# What makes a better binder for 3-hydroxyanthranilic acid dioxygenase?

The target is 3-hydroxyanthranilic acid dioxygenase from Haploplasma, and the binder is a minibinder of 67 residues.

Target sequence: MKLIETYEYNNEGYLKLFSYKEWRIAMLNYIDELDINNINHVEAHQETDEVFVLLEGKCQMILYCSERSEFEIVNLEKNKIYNIPSGVYHNHTLSNDAKVLIVEQENTDSLNSIRKYFTTEEKQKLYEIWRIKNEV

Starting design: SVLERLLANMALLQEQLDEIERELAAAEARGGSGEAEAEAQELQKTIRMIQQDMAEVRRVYLQKVAQ

Structures and outcomes alike are computed by models here, and no experiment has tested any of them.

## Round 1: Glu56 and Val60

The first parent, meaning the best design so far, is the starting design. On the binder's helix 2, Val60 packs on the target's Leu111, while Glu56 only grazes Ser110 and Leu111. What happens with glutamate 56 to asparagine and valine 60 to aspartate?

Prediction: the pair leaves predicted affinity about where it was, and the parent stays. Asp60 hydrogen-bonds to the target's Ser110 and still packs on Leu111, whereas Asn56 has no steady contact. The new polar contact may offset the loss of a greasy side chain.

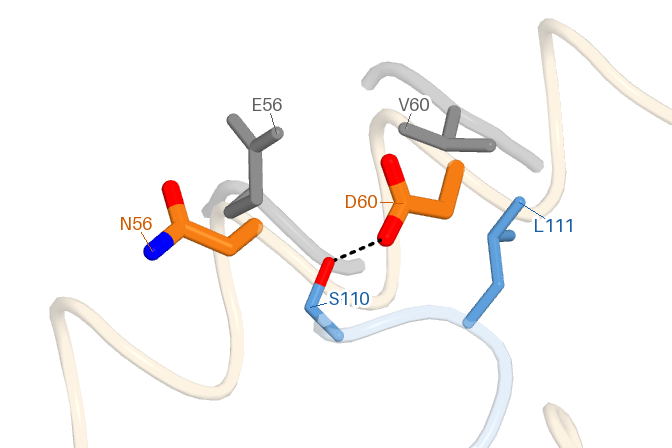
Valine 60 to aspartate and glutamate 56 to asparagine, near the target's Ser110 and Leu111; the old side chains are gray, the new ones orange and the target's residues blue. Each close-up shows one of several predicted models, with close polar atoms joined by dashes; the text goes by what most predictions agree on, which may be fewer bonds.

## Round 2: Asn9 and Val60

On helix 1, the binder's Asn9 lies near the target's Ser110, Ser113 and Ile114 without settling on any of them. Val60 again packs on Leu111. Suppose the substitutions are asparagine 9 to tyrosine and valine 60 to leucine. Does more bulk help at these two places?

Prediction: this is a better predicted binder, and it becomes the new parent. Tyr9 packs on the target's Ile114 and hydrogen-bonds to the backbone of Arg115; Leu60 reaches Ser110 as well as Leu111. Larger side chains probably cover more of the surface, though the two effects cannot be separated.

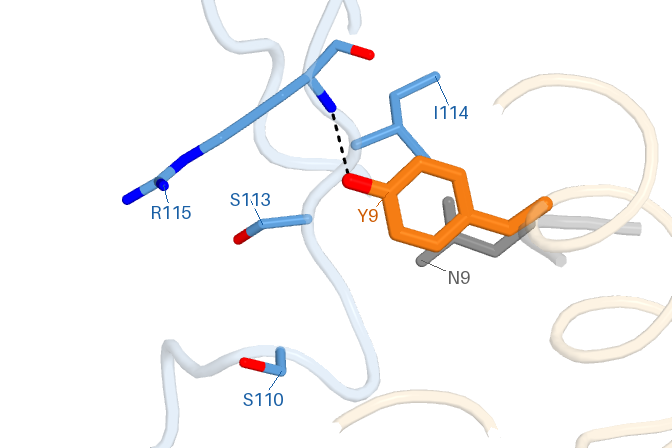
Asparagine 9 to tyrosine, with the target's Ser110, Ser113, Ile114 and Arg115.

## Round 3: Gln16, Thr46 and Glu56

The binder's Gln16 hydrogen-bonds to the backbone of the target's Arg115 and Tyr117 and packs on Lys116. Thr46 hydrogen-bonds to Asn40 and packs on Tyr117, and Glu56 brushes Ser110. What do glutamine 16 to valine, threonine 46 to tyrosine and glutamate 56 to arginine do together?

Prediction: predicted affinity decreases greatly, so the parent is kept. Val16 retains only packing on Tyr117. Tyr46 packs on Asn40 and Tyr117 and bonds to backbone nearby, and Arg56 bonds to Ser110. Elsewhere, the binder's Glu42 loses its salt bridge with the target's Lys123. Valine's side chain cannot hydrogen-bond, which is one plausible cost among three changes.

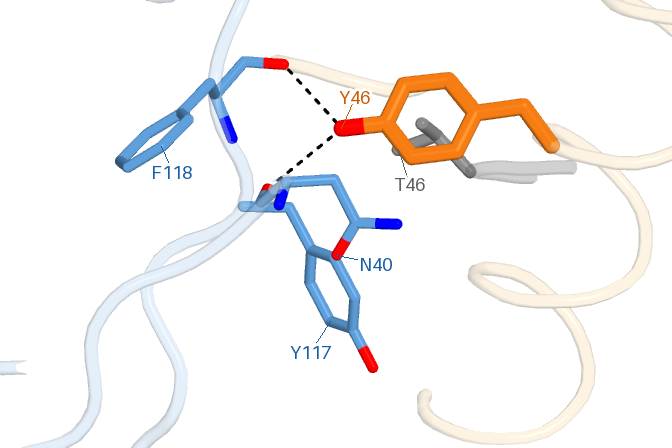
Threonine 46 to tyrosine, with the target's Asn40, Tyr117 and Phe118.

## Round 4: Met49 and Lys64

The binder's Met49 packs on the target's Asn40 and Tyr117. Lys64, further along helix 2, has no steady contact. Can methionine 49 become aspartate while lysine 64 becomes tyrosine?

Prediction: there is no real change in predicted affinity, and the parent stays. Asp49 hydrogen-bonds to the target's Asn40 and keeps its packing on Tyr117, and Tyr64 packs on Leu111. An acid can pair with the polar asparagine, which may make up for the lost methionine.

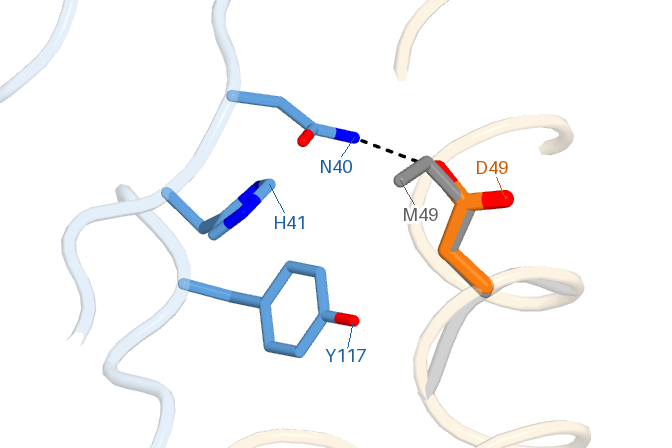
Methionine 49 to aspartate, with the target's Asn40, His41 and Tyr117.

## Round 5: Val2, Tyr9 and Leu12

Three substitutions fall on helix 1: valine 2 to isoleucine, tyrosine 9 to tryptophan and leucine 12 to serine. Val2 grazes the target's Leu111, Tyr9 packs on Ile114 and bonds to the backbone of Arg115, and Leu12 lies lightly against Tyr89 and Arg115. Is an even larger ring at position 9 an advantage in this company?

Prediction: it is a far poorer predicted binder, and the parent is retained. Trp9 packs on the target's Asn112, Ser113 and Ile114 but loses the backbone bond, while Ile2 and Ser12 have no steady contact. Serine is small and polar, so it probably gives up greasy contact, but the blame cannot be divided.

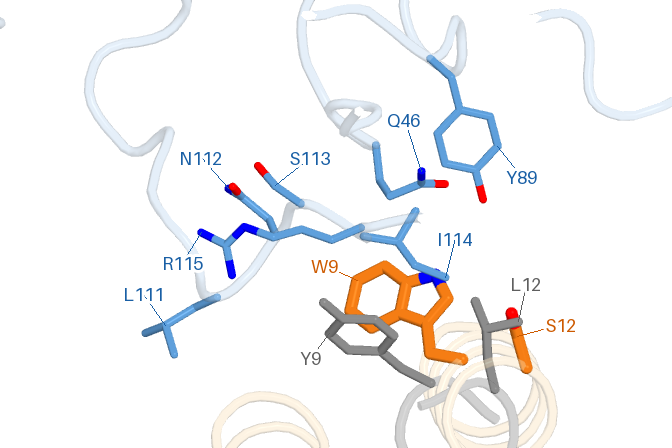
Tyrosine 9 to tryptophan and leucine 12 to serine, with the target's Gln46, Tyr89, Leu111, Asn112, Ser113, Ile114 and Arg115.

## Round 6: Glu23 and Glu39

The binder's Glu23 packs on the target's Thr119 and hydrogen-bonds to Thr120, both side chain and backbone. Glu39 sits lightly against Thr120. What follows from glutamate 23 to arginine and glutamate 39 to glutamine?

Prediction: predicted affinity falls steeply, and the parent stands. Arg23 forms a salt bridge with the target's Glu121, and Gln39 bonds to Thr120. The new charge pairing is chemically sensible, yet Arg23 keeps neither the packing nor the bonds its predecessor had with the threonines, which may be the larger loss.

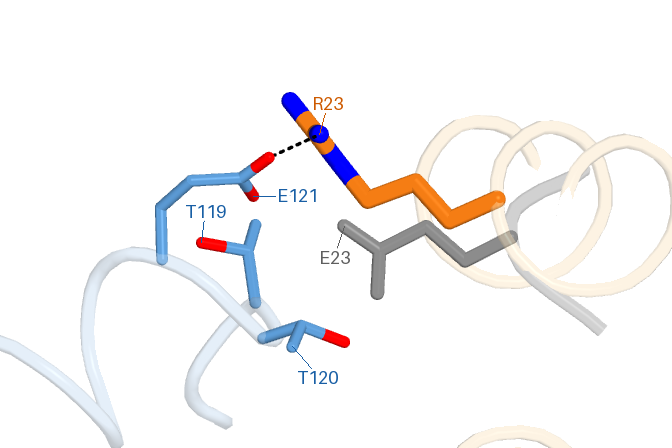
Glutamate 23 to arginine, with the target's Thr119, Thr120 and Glu121.

## Round 7: Leu13, Gln52 and Gln63

The binder's Leu13 packs on the target's Tyr117, while Gln52 and Gln63 touch nothing steadily. Now consider leucine 13 to tyrosine, glutamine 52 to glutamate and glutamine 63 to glutamate. Where would a change in binding come from?

Prediction: predicted affinity increases, and this design becomes the parent. Tyr13 packs on the target's Ile114 and Arg115 and hydrogen-bonds to Arg115's backbone. Neither new glutamate makes contact. Nearby, Arg5 gains a bond to the backbone of Leu111, and Tyr9 shifts its own from Arg115 to Ser113. Tyrosine offers both an aromatic face and a polar group, a likely but unisolated reason.

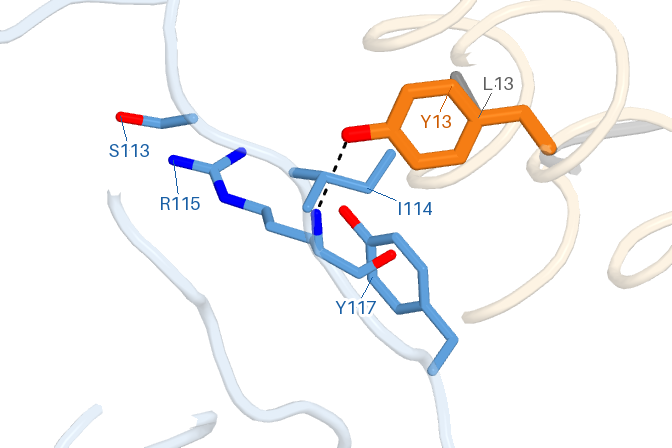
Leucine 13 to tyrosine, with the target's Ser113, Ile114, Arg115 and Tyr117.

## Round 8: Thr46, Val57 and Lys64

In this parent, the binder's Thr46 bonds to the target's Asn40 and packs on Tyr117, Lys64 packs on Leu111, and Val57 is free of steady contact. How do threonine 46 to isoleucine, valine 57 to lysine and lysine 64 to tyrosine compare?

Prediction: the result is level with the parent, which stays. Ile46 packs on Asn40 and Tyr117, Lys57 bonds to Ser110 and to the backbone of Ser113, and Tyr64 makes no steady contact. The binder's Asp53 loses its salt bridge with the target's Arg115. The polar bonds of Lys57 may balance such losses.

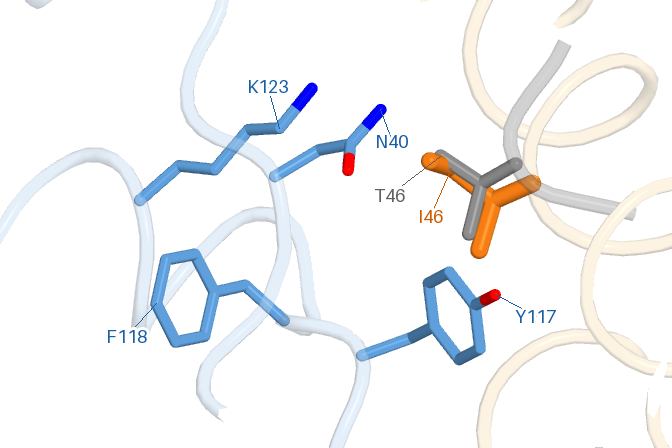
Threonine 46 to isoleucine, with the target's Asn40, Tyr117, Phe118 and Lys123.

## Round 9: Glu23 and Leu62

Glu23 still packs on the target's Thr119 and bonds to Thr120; Leu62 has no steady contact. Does it matter if glutamate 23 shortens to aspartate and leucine 62 becomes aspartate?

Prediction: hardly at all, so the parent remains. Asp23 keeps both bonds to Thr120 but not the packing on Thr119, and Asp62 touches nothing. The acid group is preserved, which probably explains the tolerance.

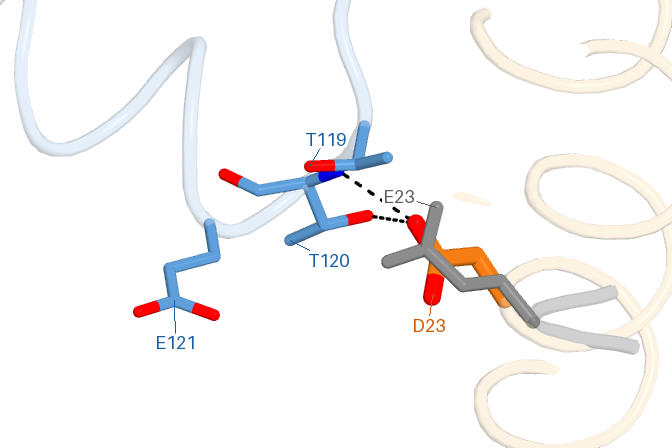
Glutamate 23 to aspartate, with the target's Thr119, Thr120 and Glu121.

## Round 10: Glu42 and Met49

The binder's Glu42 forms a salt bridge with the target's Lys123, and Met49 packs on Asn40 and Tyr117. What if glutamate 42 turns to arginine and methionine 49 to aspartate?

Prediction: predicted affinity holds steady, and the parent is unchanged. Arg42 has no steady contact, as expected when a positive charge faces a lysine. Asp49 bonds to Asn40 and packs on Tyr117. The salt bridge therefore seems dispensable here.

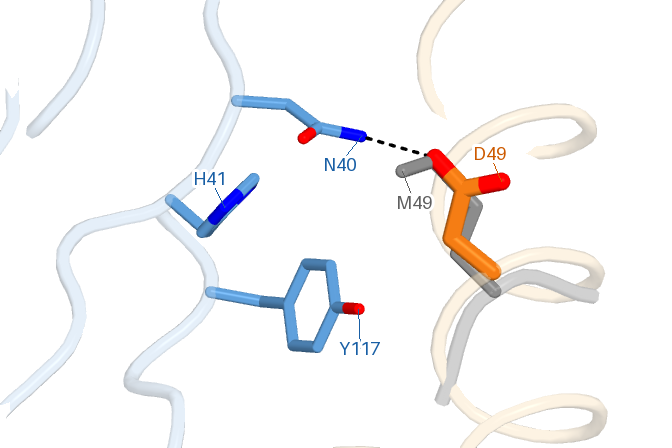
Methionine 49 to aspartate, with the target's Asn40, His41 and Tyr117.

## Round 11: Glu23, Val57 and Lys64

Take three positions already met: glutamate 23 to aspartate, valine 57 to lysine and lysine 64 to tyrosine. The old residues touch Thr119 and Thr120, nothing, and Leu111 respectively. Do the substitutions add up to something?

Prediction: the trio is on a par with the parent, which stays. Asp23 keeps its bonds to the target's Thr120, Lys57 bonds to Ser110 and the backbone of Ser113, and Tyr64 packs on Leu111. Tyr9 loses its bond to Ser113's backbone, so a gain may be cancelling a loss.

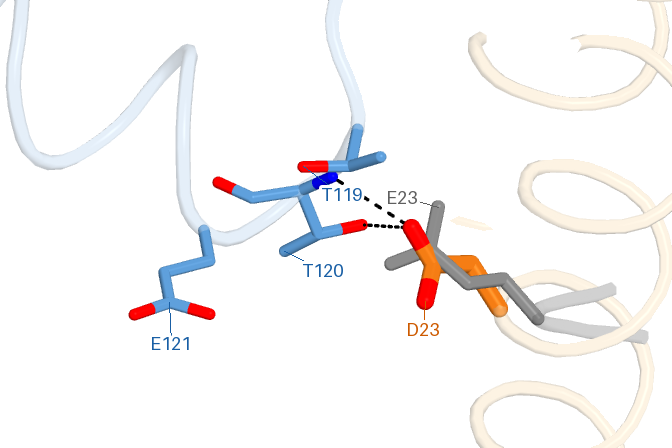
Glutamate 23 to aspartate, with the target's Thr119, Thr120 and Glu121.

## Round 12: Val2, Arg5 and Glu42

The binder's Arg5 packs on the target's Glu47 and Asn112, forms a salt bridge with Glu47 and bonds to the backbone of Leu111. Val2 grazes Leu111, and Glu42 pairs with Lys123. What do valine 2 to isoleucine, arginine 5 to glutamate and glutamate 42 to alanine cost or gain?

Prediction: this is a poorer predicted binder, and the parent is kept. Glu5 and Ala42 make no steady contact, and Ile2 still only grazes Leu111. Glutamate at position 5 likely repels the target's Glu47, although three changes arrive together.

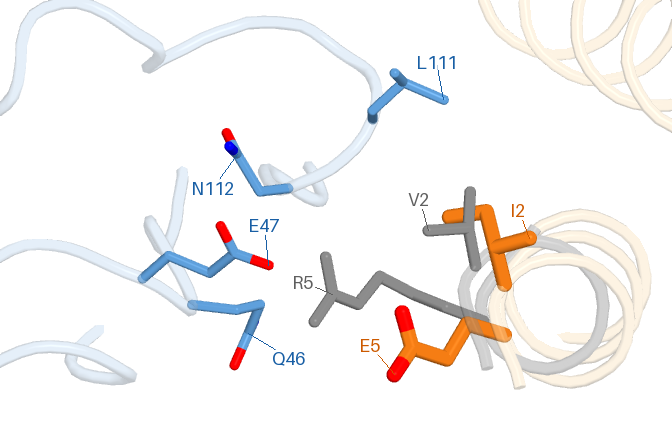
Arginine 5 to glutamate and valine 2 to isoleucine, with the target's Gln46, Glu47, Leu111 and Asn112.

## Round 13: Glu23, Met49 and Lys64

Here glutamate 23 goes to aspartate, methionine 49 to aspartate and lysine 64 to tyrosine. The parent's residues contact the target's Thr119 and Thr120, Asn40 and Tyr117, and Leu111. Can all three be exchanged at once?

Prediction: yes, with no clear shift in predicted affinity; the parent stays. Asp23 bonds to Thr120, Asp49 bonds to Asn40 and packs on Tyr117, and Tyr64 packs on Leu111. Each replacement keeps part of the old contact, a probable reason for the balance.

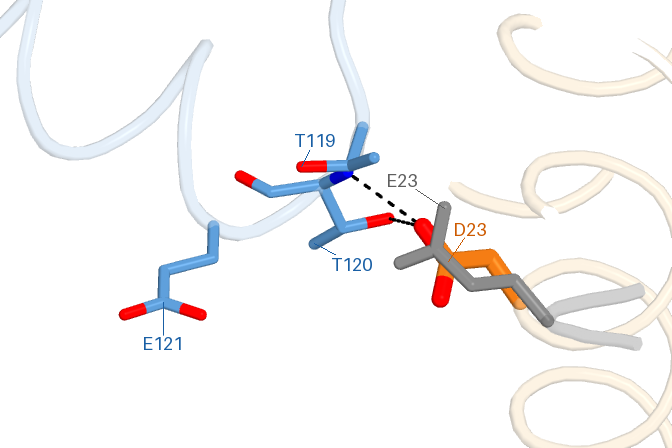
Glutamate 23 to aspartate, with the target's Thr119, Thr120 and Glu121.

## Round 14: Leu6, Tyr13 and Glu23

The binder's Leu6 packs on the target's Leu111, Tyr13 packs on Ile114 and Arg115 and bonds to Arg115's backbone, and Glu23 holds Thr119 and Thr120. What becomes of leucine 6 to glutamine, tyrosine 13 to lysine and glutamate 23 to glutamine?

Prediction: predicted affinity drops by a large margin, and the parent survives. The model no longer places the binder reliably, so there are no new contacts to interpret. Lysine near the target's Arg115 puts like charges together, a possible contributor.

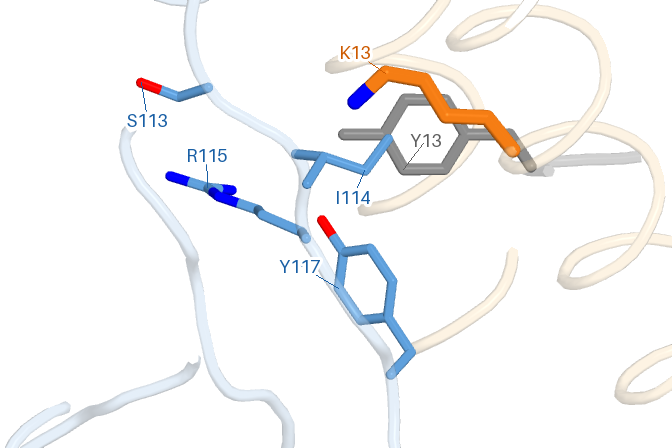
Tyrosine 13 to lysine, with the target's Ser113, Ile114, Arg115 and Tyr117.

## Round 15: Glu23 and Lys64

Glu23 bonds to the target's Thr120 and packs on Thr119, and Lys64 packs on Leu111. Could glutamate 23 give way to tyrosine, with lysine 64 to arginine alongside?

Prediction: the design is neither better nor poorer to any clear degree, and the parent stays. Tyr23 packs on Thr119, Thr120 and Glu121 and bonds to Glu121, while Arg64 merely grazes Leu111. Broad aromatic packing may stand in for the acid's bonds.

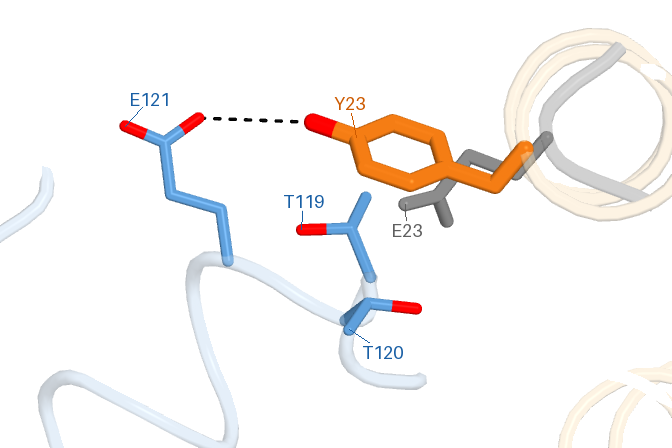
Glutamate 23 to tyrosine, with the target's Thr119, Thr120 and Glu121.

## Round 16: Leu6, Glu19 and Glu56

The binder's Leu6 packs on the target's Leu111, Glu19 packs on Thr119, and Glu56 brushes Ser110. How does the interface take leucine 6 to valine, glutamate 19 to leucine and glutamate 56 to serine?

Prediction: it takes them evenly, and the parent is not replaced. Val6 only skims Leu111, Leu19 still packs on Thr119, and Ser56 bonds to Ser110. Valine is smaller but still greasy, which may limit the loss.

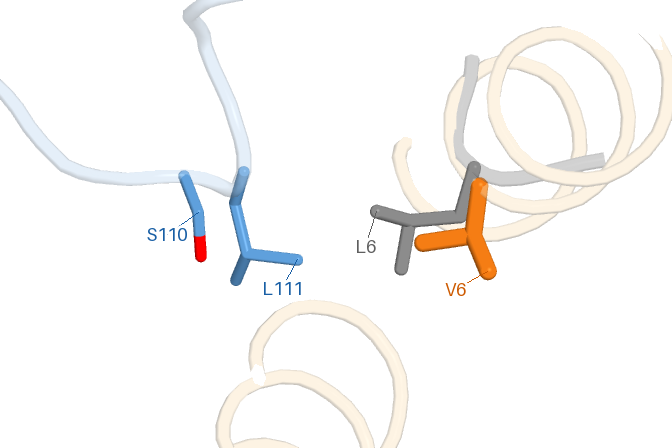
Leucine 6 to valine, with the target's Ser110 and Leu111.

## Round 17: Glu19 and Met49

Glu19 packs on the target's Thr119, and Met49 on Asn40 and Tyr117. Does putting aspartate at both positions, glutamate 19 to aspartate and methionine 49 to aspartate, disturb binding?

Prediction: not noticeably, and the parent remains. Asp19 has no steady contact, probably because it is shorter. Asp49 bonds to Asn40 and packs on Tyr117, even as Thr46 loses its bond to Asn40.

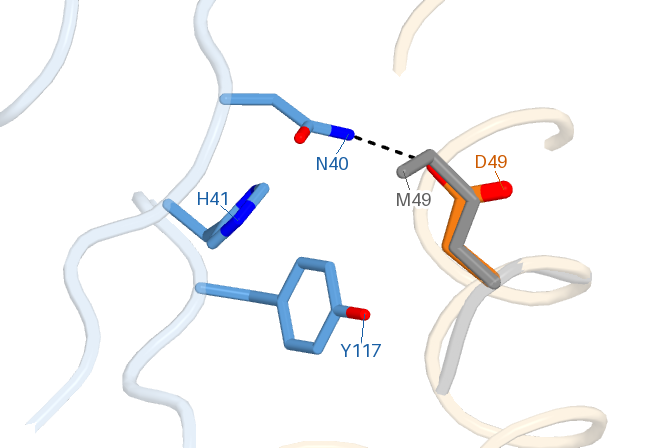
Methionine 49 to aspartate, with the target's Asn40, His41 and Tyr117.

## Round 18: Tyr13, Gln16 and Glu56

The binder's Tyr13 packs on the target's Ile114 and Arg115 and bonds to Arg115's backbone. Gln16 bonds to the backbone of Arg115 and Tyr117 and packs on Lys116, and Glu56 brushes Ser110. What happens with tyrosine 13 to glutamine, glutamine 16 to lysine and glutamate 56 to alanine?

Prediction: it is a much poorer predicted binder, and the parent stays. Once more the binder has no reliable placement, so contacts explain nothing directly. Losing the aromatic ring at 13 and placing a positive charge near Arg115 and Lys116 are both plausible harms.

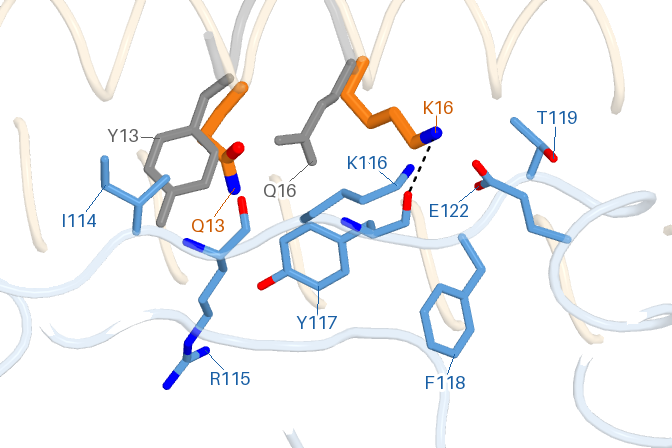
Glutamine 16 to lysine and tyrosine 13 to glutamine, with the target's Ile114, Arg115, Lys116, Tyr117, Phe118, Thr119 and Glu122.

## The final design

The overall best is the parent set in round 7, a far better predicted binder than the starting design. It carries Tyr9, Tyr13, Glu52, Leu60 and Glu63.

Final design: SVLERLLAYMALYQEQLDEIERELAAAEARGGSGEAEAEAQELQKTIRMIQEDMAEVRRLYLEKVAQ

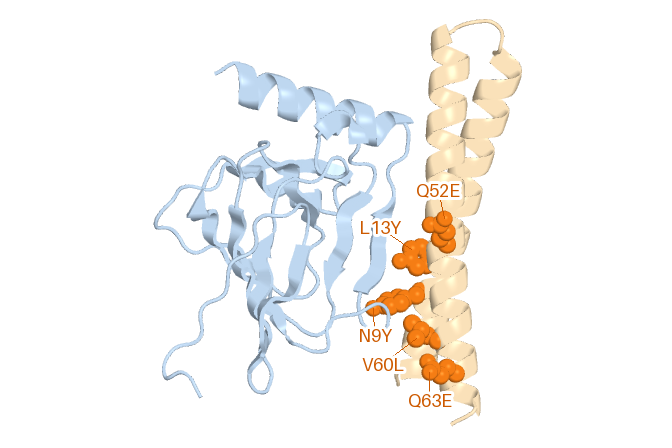
The whole final complex, target pale blue and binder pale orange, with the side chains that differ from the start as orange spheres.

## What this target wants from a binder

The predictions favor a helix 1 that lies along the target's 111 to 120 stretch. Tyrosines at binder positions 9 and 13 suit Ile114 and its neighbors, since each arrives in an improved design, though never alone. Replacing Tyr13 with lysine or glutamine accompanies large losses, as does replacing Tyr9 with tryptophan, always among other changes. Position 16 favors glutamine, which can bond to backbone; valine and lysine both appear in much poorer designs. Position 5 favors a positive charge facing the target's Glu47, and position 6 a greasy side chain.

At position 23, what counts seems to be holding Thr119 and Thr120: glutamate, aspartate and tyrosine all serve, while arginine and, less certainly, glutamine are best avoided. Helix 2 is more forgiving. Position 49 accepts methionine or aspartate beside Asn40 and Tyr117, position 60 does well with leucine against Leu111, and positions 57 and 64 tolerate change. The salt bridge from Glu42 to Lys123 looks optional.

Above all, the predictions advise against stripping several helix 1 contacts at once. Because most substitutions come in groups, these preferences are leads to test one at a time.